The target was a nucleotidyltransferase domain-containing protein from a Leptospiraceae bacterium.

Target sequence: MIIQEIQNIIYKKQDEIQILCQKYHIESLRIFGSAIRKDFTMNSDIDLLVEFKKEKIPGFIGFIKIQNEISKIFERHVDLNTPEDLHDFFKEKVNKEAERIYVAA

Starting minibinder sequence: NEEEKVRREVELLLEYFAEEREEAKRKGESLDRLMRQLKKMLRKIFKRIRRRLPDSDELLREIRERFNPLFEEFKRQ

Modelled complex:
Amino acid sequence: MIIQEIQNIIYKKQDEIQILCQKYHIESLRIFGSAIRKDFTMNSDIDLLVEFKKEKIPGFIGFIKIQNEISKIFERHVDLNTPEDLHDFFKEKVNKEAERIYVAA
Amino acid sequence: NEEEKVRREVELLLEYFAEEREEAKRKGESLDRLMRQLKKMLRKIFKRIRRRLPDSDELLREIRERFNPLFEEFKRQ
């Protein structure tokens, strides 16, 4: 369950998130980590899990650009991750706790 | 050639990190926080290079040596 503070941002910025995800060919975007666990503070990063559409995976600079643009929407640093970026040990836990904020139609 | 694509992306990344450092200095922003974010990003990039180029140990050593001076200068300032 996403903490109320972050849920309010997602609701308020729903259109911007959708436009960004469509622009960068994102299949799904999920949130996990401290924003779910209720240990979120004013200095916490927002942990996001992104899956791109097949054959639309960005290069290094493109990925950083997307992370920066999402961070502007949330008005704080977003730590953007692909499933492959996650340590194998944590993949199952993250998949279990992560909550969807965008899915392509 | 996949290695050539990786090397080009690395050149762009070096420019990006250098620009971020100069921007943080101009704004008086925390270099420690920036350093942590950039190291985390670099670690993710190294994992991606290993997946794209399974025999990449020498290339990754070259890349690390190019980034090390940027991080060492952060600590001194």

Nothing was measured in a lab: every structure and outcome here was a computed prediction.

The first variant combined E9V, L12A and K40Y, and predicted binding moved sharply downward from the starting design. On the binder's first helix, Glu9 and Leu12 had rested against the target's Phe60 and Ile61. On its second, Lys40 had formed a salt bridge with the target's Asp79, a charge pairing that tyrosine cannot make. The variant could not be placed reliably on the target, so its new contacts were unknown.

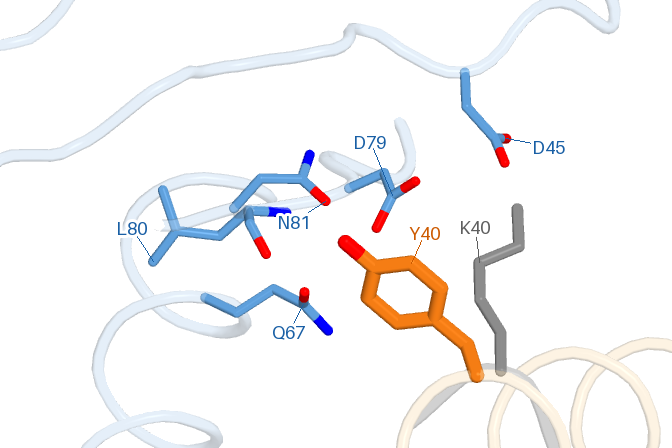
K40Y is overlaid on the earlier design's pose near Asp79, with the old side chain gray, the new one orange and target residues blue. The close-ups each come from a single predicted structure, whose polar contacts are dashed; the discussion ignores those that don't recur across predictions.

The outcome of L12K, Y16K and I49M for predicted engagement of the target was a large loss. The binder's Tyr16 had covered the target's Ile61 and Ile64 and hydrogen-bonded to its Asn68, while the binder's Leu12 and Ile49 met the same nonpolar patch at Ile61 and Phe60. No dependable complex emerged. Trading an aromatic ring for a charged, flexible chain beside that patch was a plausible cause.

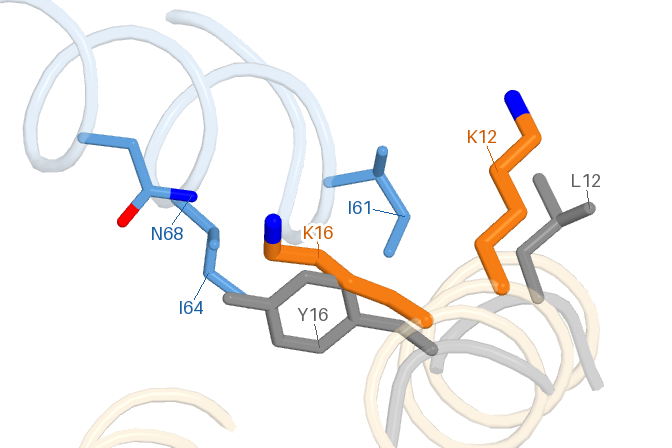
Y16K and L12K are overlaid on the earlier pose beside the target's Ile61, Ile64 and Asn68.

E3K, L12D and R51K left predicted affinity about unchanged, and the starting design remained the running best. Binder position 3 lay outside the interface, and Asp12 still touched the target's Ile61, suggesting that leucine was dispensable there. The binder's Lys51 stayed against the target's Glu84 but lost arginine's backbone hydrogen bond there and its salt bridge to Asp85, and sat near the like-charged Lys91. New contacts may have compensated: the binder's Phe17 reached the target's Ile64, and Arg52 paired with Glu84.

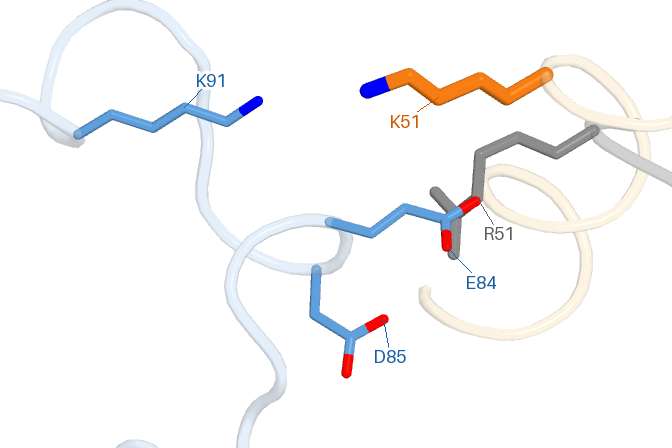
R51K is shown with the target's Glu84, Asp85 and Lys91.

Per the model, binding after L12V, L13N and K44R fell far below the running best. The binder's Val12 and polar Asn13 only grazed the target's Ile61, which both leucines had covered. Its Lys44 had linked the target's Asp79, Asn81, Asp85 and Leu80 backbone; Arg44 instead lay against Phe60 and Phe63 and paired with Asp85. The whole binder shifted, and its Tyr16 lost the hydrogen bond to the target's Asn68. Both nonpolar cover and a polar anchor had been disturbed, and either could have mattered.

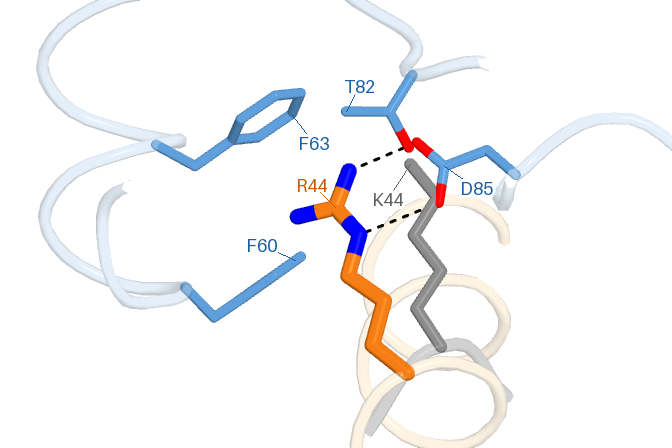
K44R is shown near the target's Phe60, Phe63 and Asp85, with the old binder overlaid on the new pose.

For L12Y, K44P and K47L, the predicted result was a heavy loss of engagement. The model found no convincing arrangement of the two chains. Proline removed the polar network of the binder's Lys44 and probably disrupted the second helix. Leucine at binder position 47 could not replace lysine's side-chain hydrogen bond to the target's Asp85 backbone, and Tyr12 added bulk where leucine had met the target's Ile61.

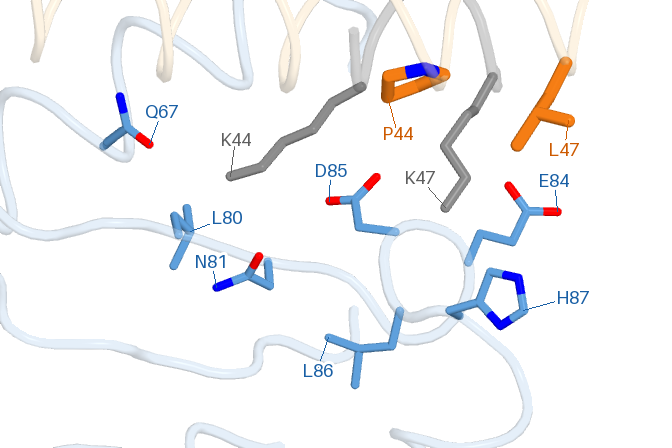
K44P and K47L are shown with the target's Leu80, Asn81, Asp85 and His87.

Y16H, K40V and R48E lowered predicted affinity greatly. The binder's Lys40 and Arg48 had paired with the target's Asp79 and Asp85, and Arg48 had also leaned on Phe60 and Phe63. Valine erased one charge and glutamate reversed the other, a likely mismatch with this acidic surface. Histidine also offered less cover than the binder's Tyr16 for the target's Ile61 and Ile64. The variant's position was too uncertain to confirm any of this.

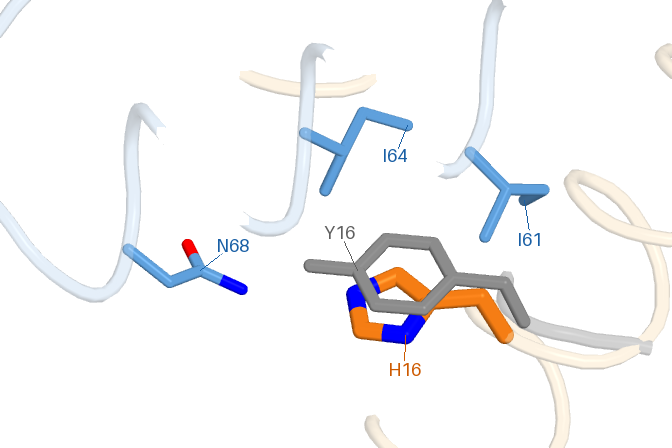
Y16H is overlaid on the earlier pose with the target's Ile61, Ile64 and Asn68.

After K40R, R66L and R76A, modelled binding moved neither up nor down to any clear degree, and the mutations were not kept. The binder's Arg40 preserved the salt bridge to the target's Asp79, so either basic residue appeared to serve. Binder positions 66 and 76, on the third helix, made no lasting contact before or after. Elsewhere, the binder's Arg51 lost its hydrogen bond to the target's Glu84 backbone.

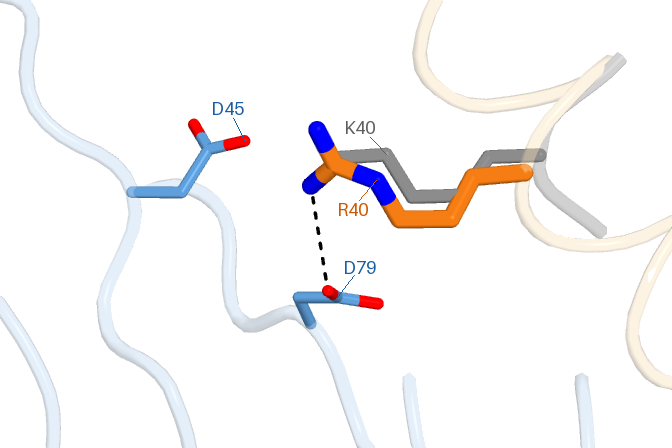
K40R is shown beside the target's Asp45 and Asp79.

The computed outcome of L12Q, L13R and K44R was a large loss. The binder's leucines against the target's Ile61 both became polar, one of them charged, and no trustworthy complex was obtained. As in the shifted variant, the binder's Leu13 and Lys44 had changed together, so lost nonpolar contact could not be separated from a poor fit of arginine among the target's Asp79, Leu80 and Asn81.

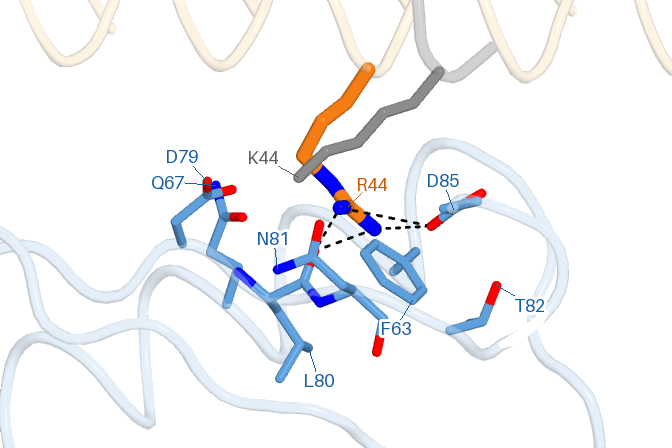
K44R is shown among the target's Asp79, Leu80, Asn81 and Asp85.

With E9H, R33N and R51K, expected affinity dropped steeply. The binder's Glu9 had rested on the target's Phe60, while its Arg33 had only brushed Asn43, Asp45 and His77. The model could not settle on a placement. Since R51K had been tolerated earlier, suspicion fell on the other mutations, although the modest contacts they replaced did not explain so large a drop.

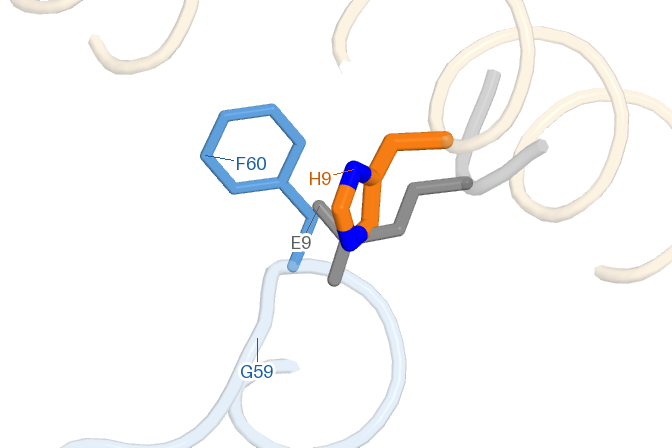
E9H is shown next to the target's Gly59 and Phe60.

Per the model, binding after L12D, L42E and K47R moved upward, and this variant became the running best. The binder's Arg47 kept lysine's hydrogen bond to the target's Asp85 backbone and also lay along Asp85, Leu86 and His87, so its broader side chain may have suited that loop. Asp12 still met the target's Ile61, and binder position 42 remained out of contact.

The binder's Val10, Phe17 and Arg33 gained contact with the target's Phe60, Ile64 and His77, respectively. Meanwhile its Lys44 let go of the target's Asn81, Arg48 of Phe63, and Ile49 of Phe60. With so much rearranged, no single mutation could be credited.

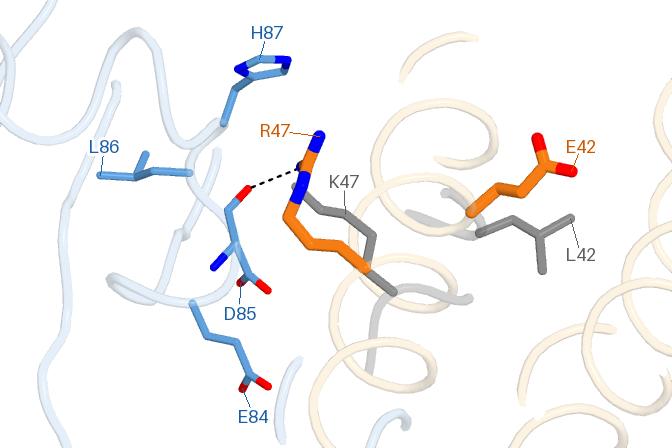
K47R and L42E are shown with the target's Glu84, Asp85, Leu86 and His87.

The outcome of R36I, K40R and L60V for predicted engagement was an improvement, and these mutations were carried forward too. The binder's Lys40 by now bridged the target's Asp45 and Asp79, and Arg40 did the same. Binder positions 36 and 60 had no stable contact with the target, though its Arg52 newly rested against the target's Glu84. The contacts explained little of the gain, particularly as K40R had appeared in a neutral variant before.

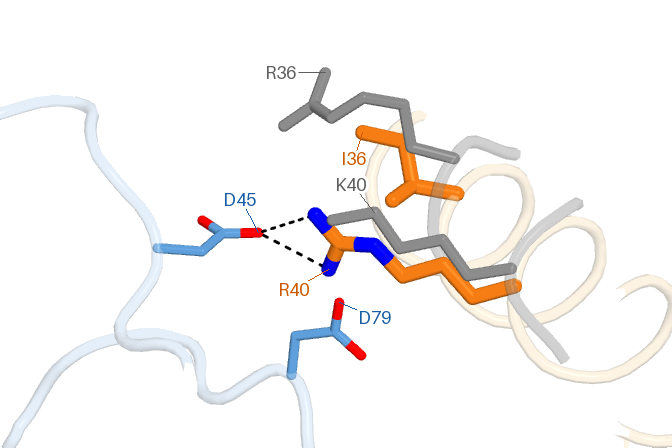
K40R and R36I are shown with the target's Asp45 and Asp79.

D12E, Y16H and I45L lowered predicted affinity. The binder's Glu12 reached the target's Ile61 more fully than Asp12 now did, and Leu45 stayed on Phe60 as isoleucine had. His16 still met the target's Ile61 and Ile64 but lacked tyrosine's hydrogen bond to Asn68. The binder's Val10 and Leu13 also slipped off the target's Phe60 and Ile64, respectively, which suggested a looser fit of the first helix.

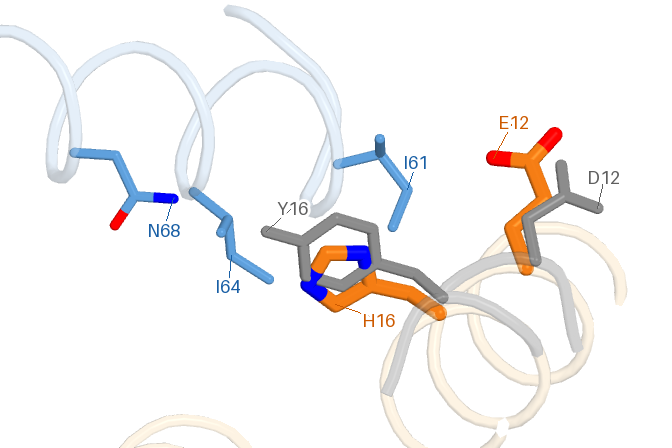
Y16H and D12E are shown against the target's Ile61, Ile64 and Asn68.

Modelled binding after V10F, R40A and I45A moved far below the running best. Alanine at binder position 40 gave up the salt bridges to the target's Asp45 and Asp79, the most obvious chemical cost. The binder's Ala45 still touched the target's Phe60, with less surface to offer than isoleucine. Its Phe10 scarcely reached that ring, which valine had contacted, so a larger side chain had not meant a closer fit.

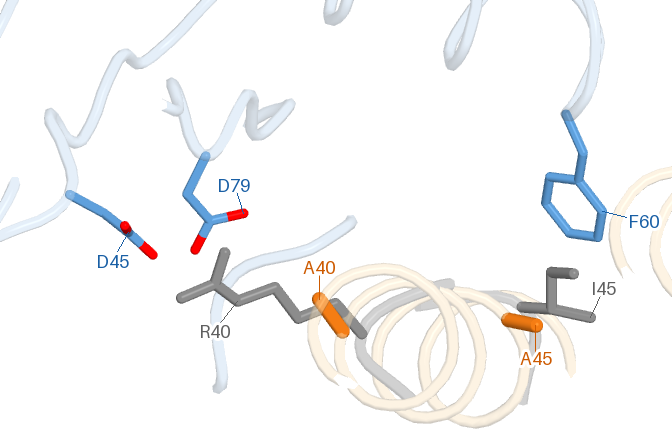
R40A and I45A are shown with the target's Asp45, Phe60 and Asp79.

For L13I, R33M and M41I, the model predicted a loss of engagement. The binder's Leu13 had spanned the target's Phe60, Ile61 and Ile64, but Ile13 reached only Phe60. Its Ile41 kept the target's Phe60 and Ile64 but missed Phe63, which methionine had reached. Shape therefore seemed to matter as well as hydrophobicity, with isoleucine's early branch limiting its reach. The binder's Met33 stayed against the target's His77 but could not keep arginine's salt bridge to Asp45.

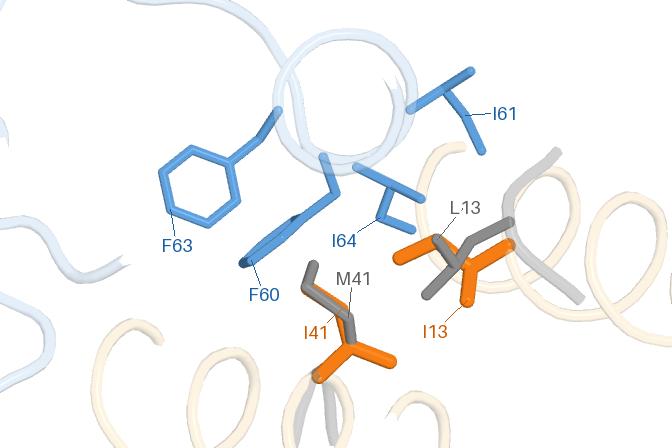
M41I and L13I are shown against the target's Phe60, Ile61, Phe63 and Ile64.

Q37L, R40E and R52K cut predicted affinity severely. Leucine could not make the hydrogen bond from the binder's Gln37 to the target's Asn68. Glu40 put a negative charge where arginine had paired with the target's Asp45 and Asp79, making repulsion a likely contributor. Lys52 preserved the charge that had paired with the target's Glu84, but the modelled complex was too uncertain to show whether that pairing survived.

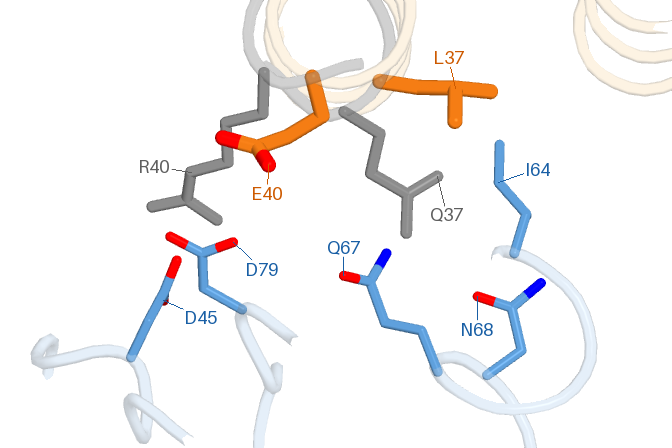
R40E and Q37L are overlaid on the earlier pose near the target's Asp45, Asn68 and Asp79.

Per the model, E9L, R33N and R52E sent binding steeply downward. The binder's Arg33 and Arg52 had held the target's Asp45 and Glu84 at opposite ends of the second helix's contact stretch. Asparagine removed one charge and glutamate inverted the other, plausibly loosening both ends. Leucine at binder position 9 might have suited the target's Phe60, but without a reliable structure its effect was unknown.

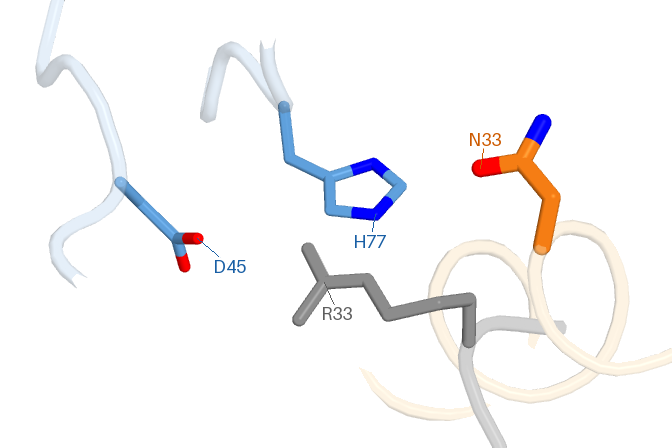
R33N is shown beside the target's Asp45 and His77.

The predicted outcome of Y16H, K44R and R48L was a major loss. No credible placement was found. Leucine removed the salt bridge from the binder's Arg48 to the target's Asp85, while the other mutations altered Tyr16's contact with the target's Ile61, Ile64 and Asn68 and Lys44's fit at Asp79 and Leu80. Every variant carrying Y16H or K44R had scored below the running best, though neither mutation had been tried alone.

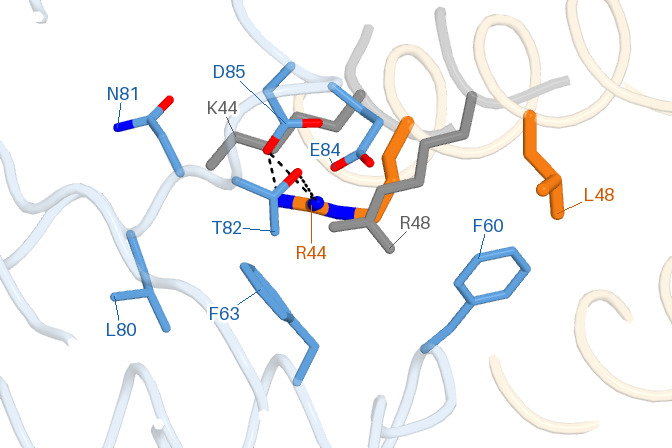
K44R and R48L are shown with the target's Phe60, Leu80, Glu84 and Asp85.

Q37H, R40E and R52K reduced computed affinity drastically. Here the binder's Glu40 could be seen close to the target's Asp45 and Asp79, supporting the earlier inference of repulsion. Its His37 lay against the target's His77 in place of glutamine's hydrogen bond to Asn68, and Lys52 made no lasting contact where arginine had held Glu84. The binder's Arg33, Arg47 and Arg48 also lost contact with the target's His77, His87 and Glu84, respectively.

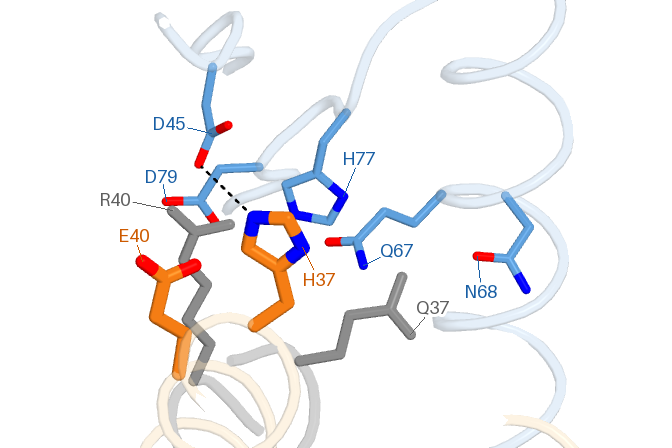
R40E and Q37H are shown with the target's Asp45, Asn68, His77 and Asp79.

Predicted binding after M35L, F46I and R51K moved upward, making this the running best. The binder's Lys51 reproduced what arginine had been doing: it lay against the target's Glu84, hydrogen-bonded to the Glu84 and Leu86 backbones and paired with Asp88, still near Lys91. Binder positions 35 and 46 stayed out of contact. The binder's Leu13 even lost the target's Ile64, and Tyr16 its hydrogen bond to Asn68, so the contacts did not account for the gain. Altered packing within the binder was one possibility.

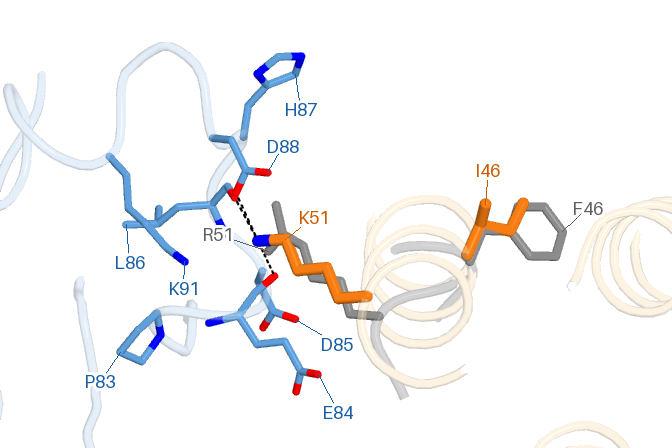
R51K and F46I are shown with the target's Glu84, Leu86, Asp88 and Lys91.

That variant was the best overall, with a confidently modelled interface and predicted binding far better than at the start. It carried L12D, M35L, R36I, K40R, L42E, F46I, K47R, R51K and L60V.

Final sequence: NEEEKVRREVEDLLEYFAEEREEAKRKGESLDRLLIQLKRMERKIIRRIRKRLPDSDELVREIRERFNPLFEEFKRQ

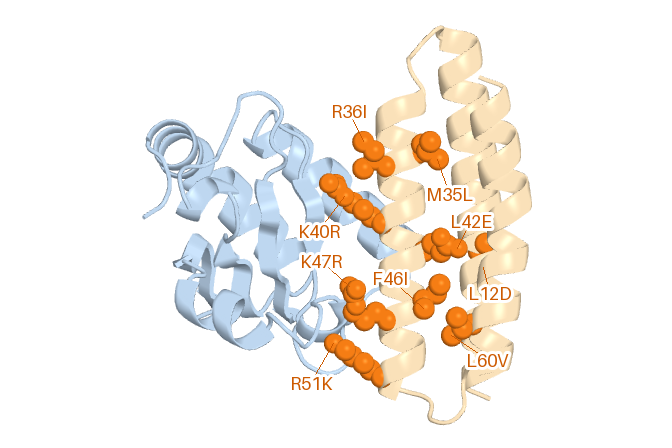
The final complex is shown with the target pale blue, the binder pale orange and side chains that differ from the start as orange spheres.

The predictions favored a binder that covered the target's nonpolar patch of Phe60, Ile61, Phe63 and Ile64. Binder Leu13, Tyr16, Phe17, Met41 and Ile45 supplied that cover, with Glu9 also against Phe60. Leucine at 13, tyrosine at 16 and methionine at 41 looked worth preserving, since even similar replacements appeared only in losing variants. Position 12 tolerated aspartate, and Gln37 provided a hydrogen bond to the target's Asn68.

They also favored positive charge along the binder's second helix. Arg33 and a basic residue at 40 faced the target's Asp45, with position 40 also reaching Asp79. Lys44 tied Asp79 to the Leu80 backbone, and Arg47, Arg48, a basic residue at 51 and Arg52 engaged the stretch from Glu84 to Asp88. The changes to avoid were acidic or uncharged residues at these positions, proline in that helix, arginine at 44, and polar or undersized replacements at 13 and 45. Because mutations always came in groups, these preferences were inferences from the overall pattern.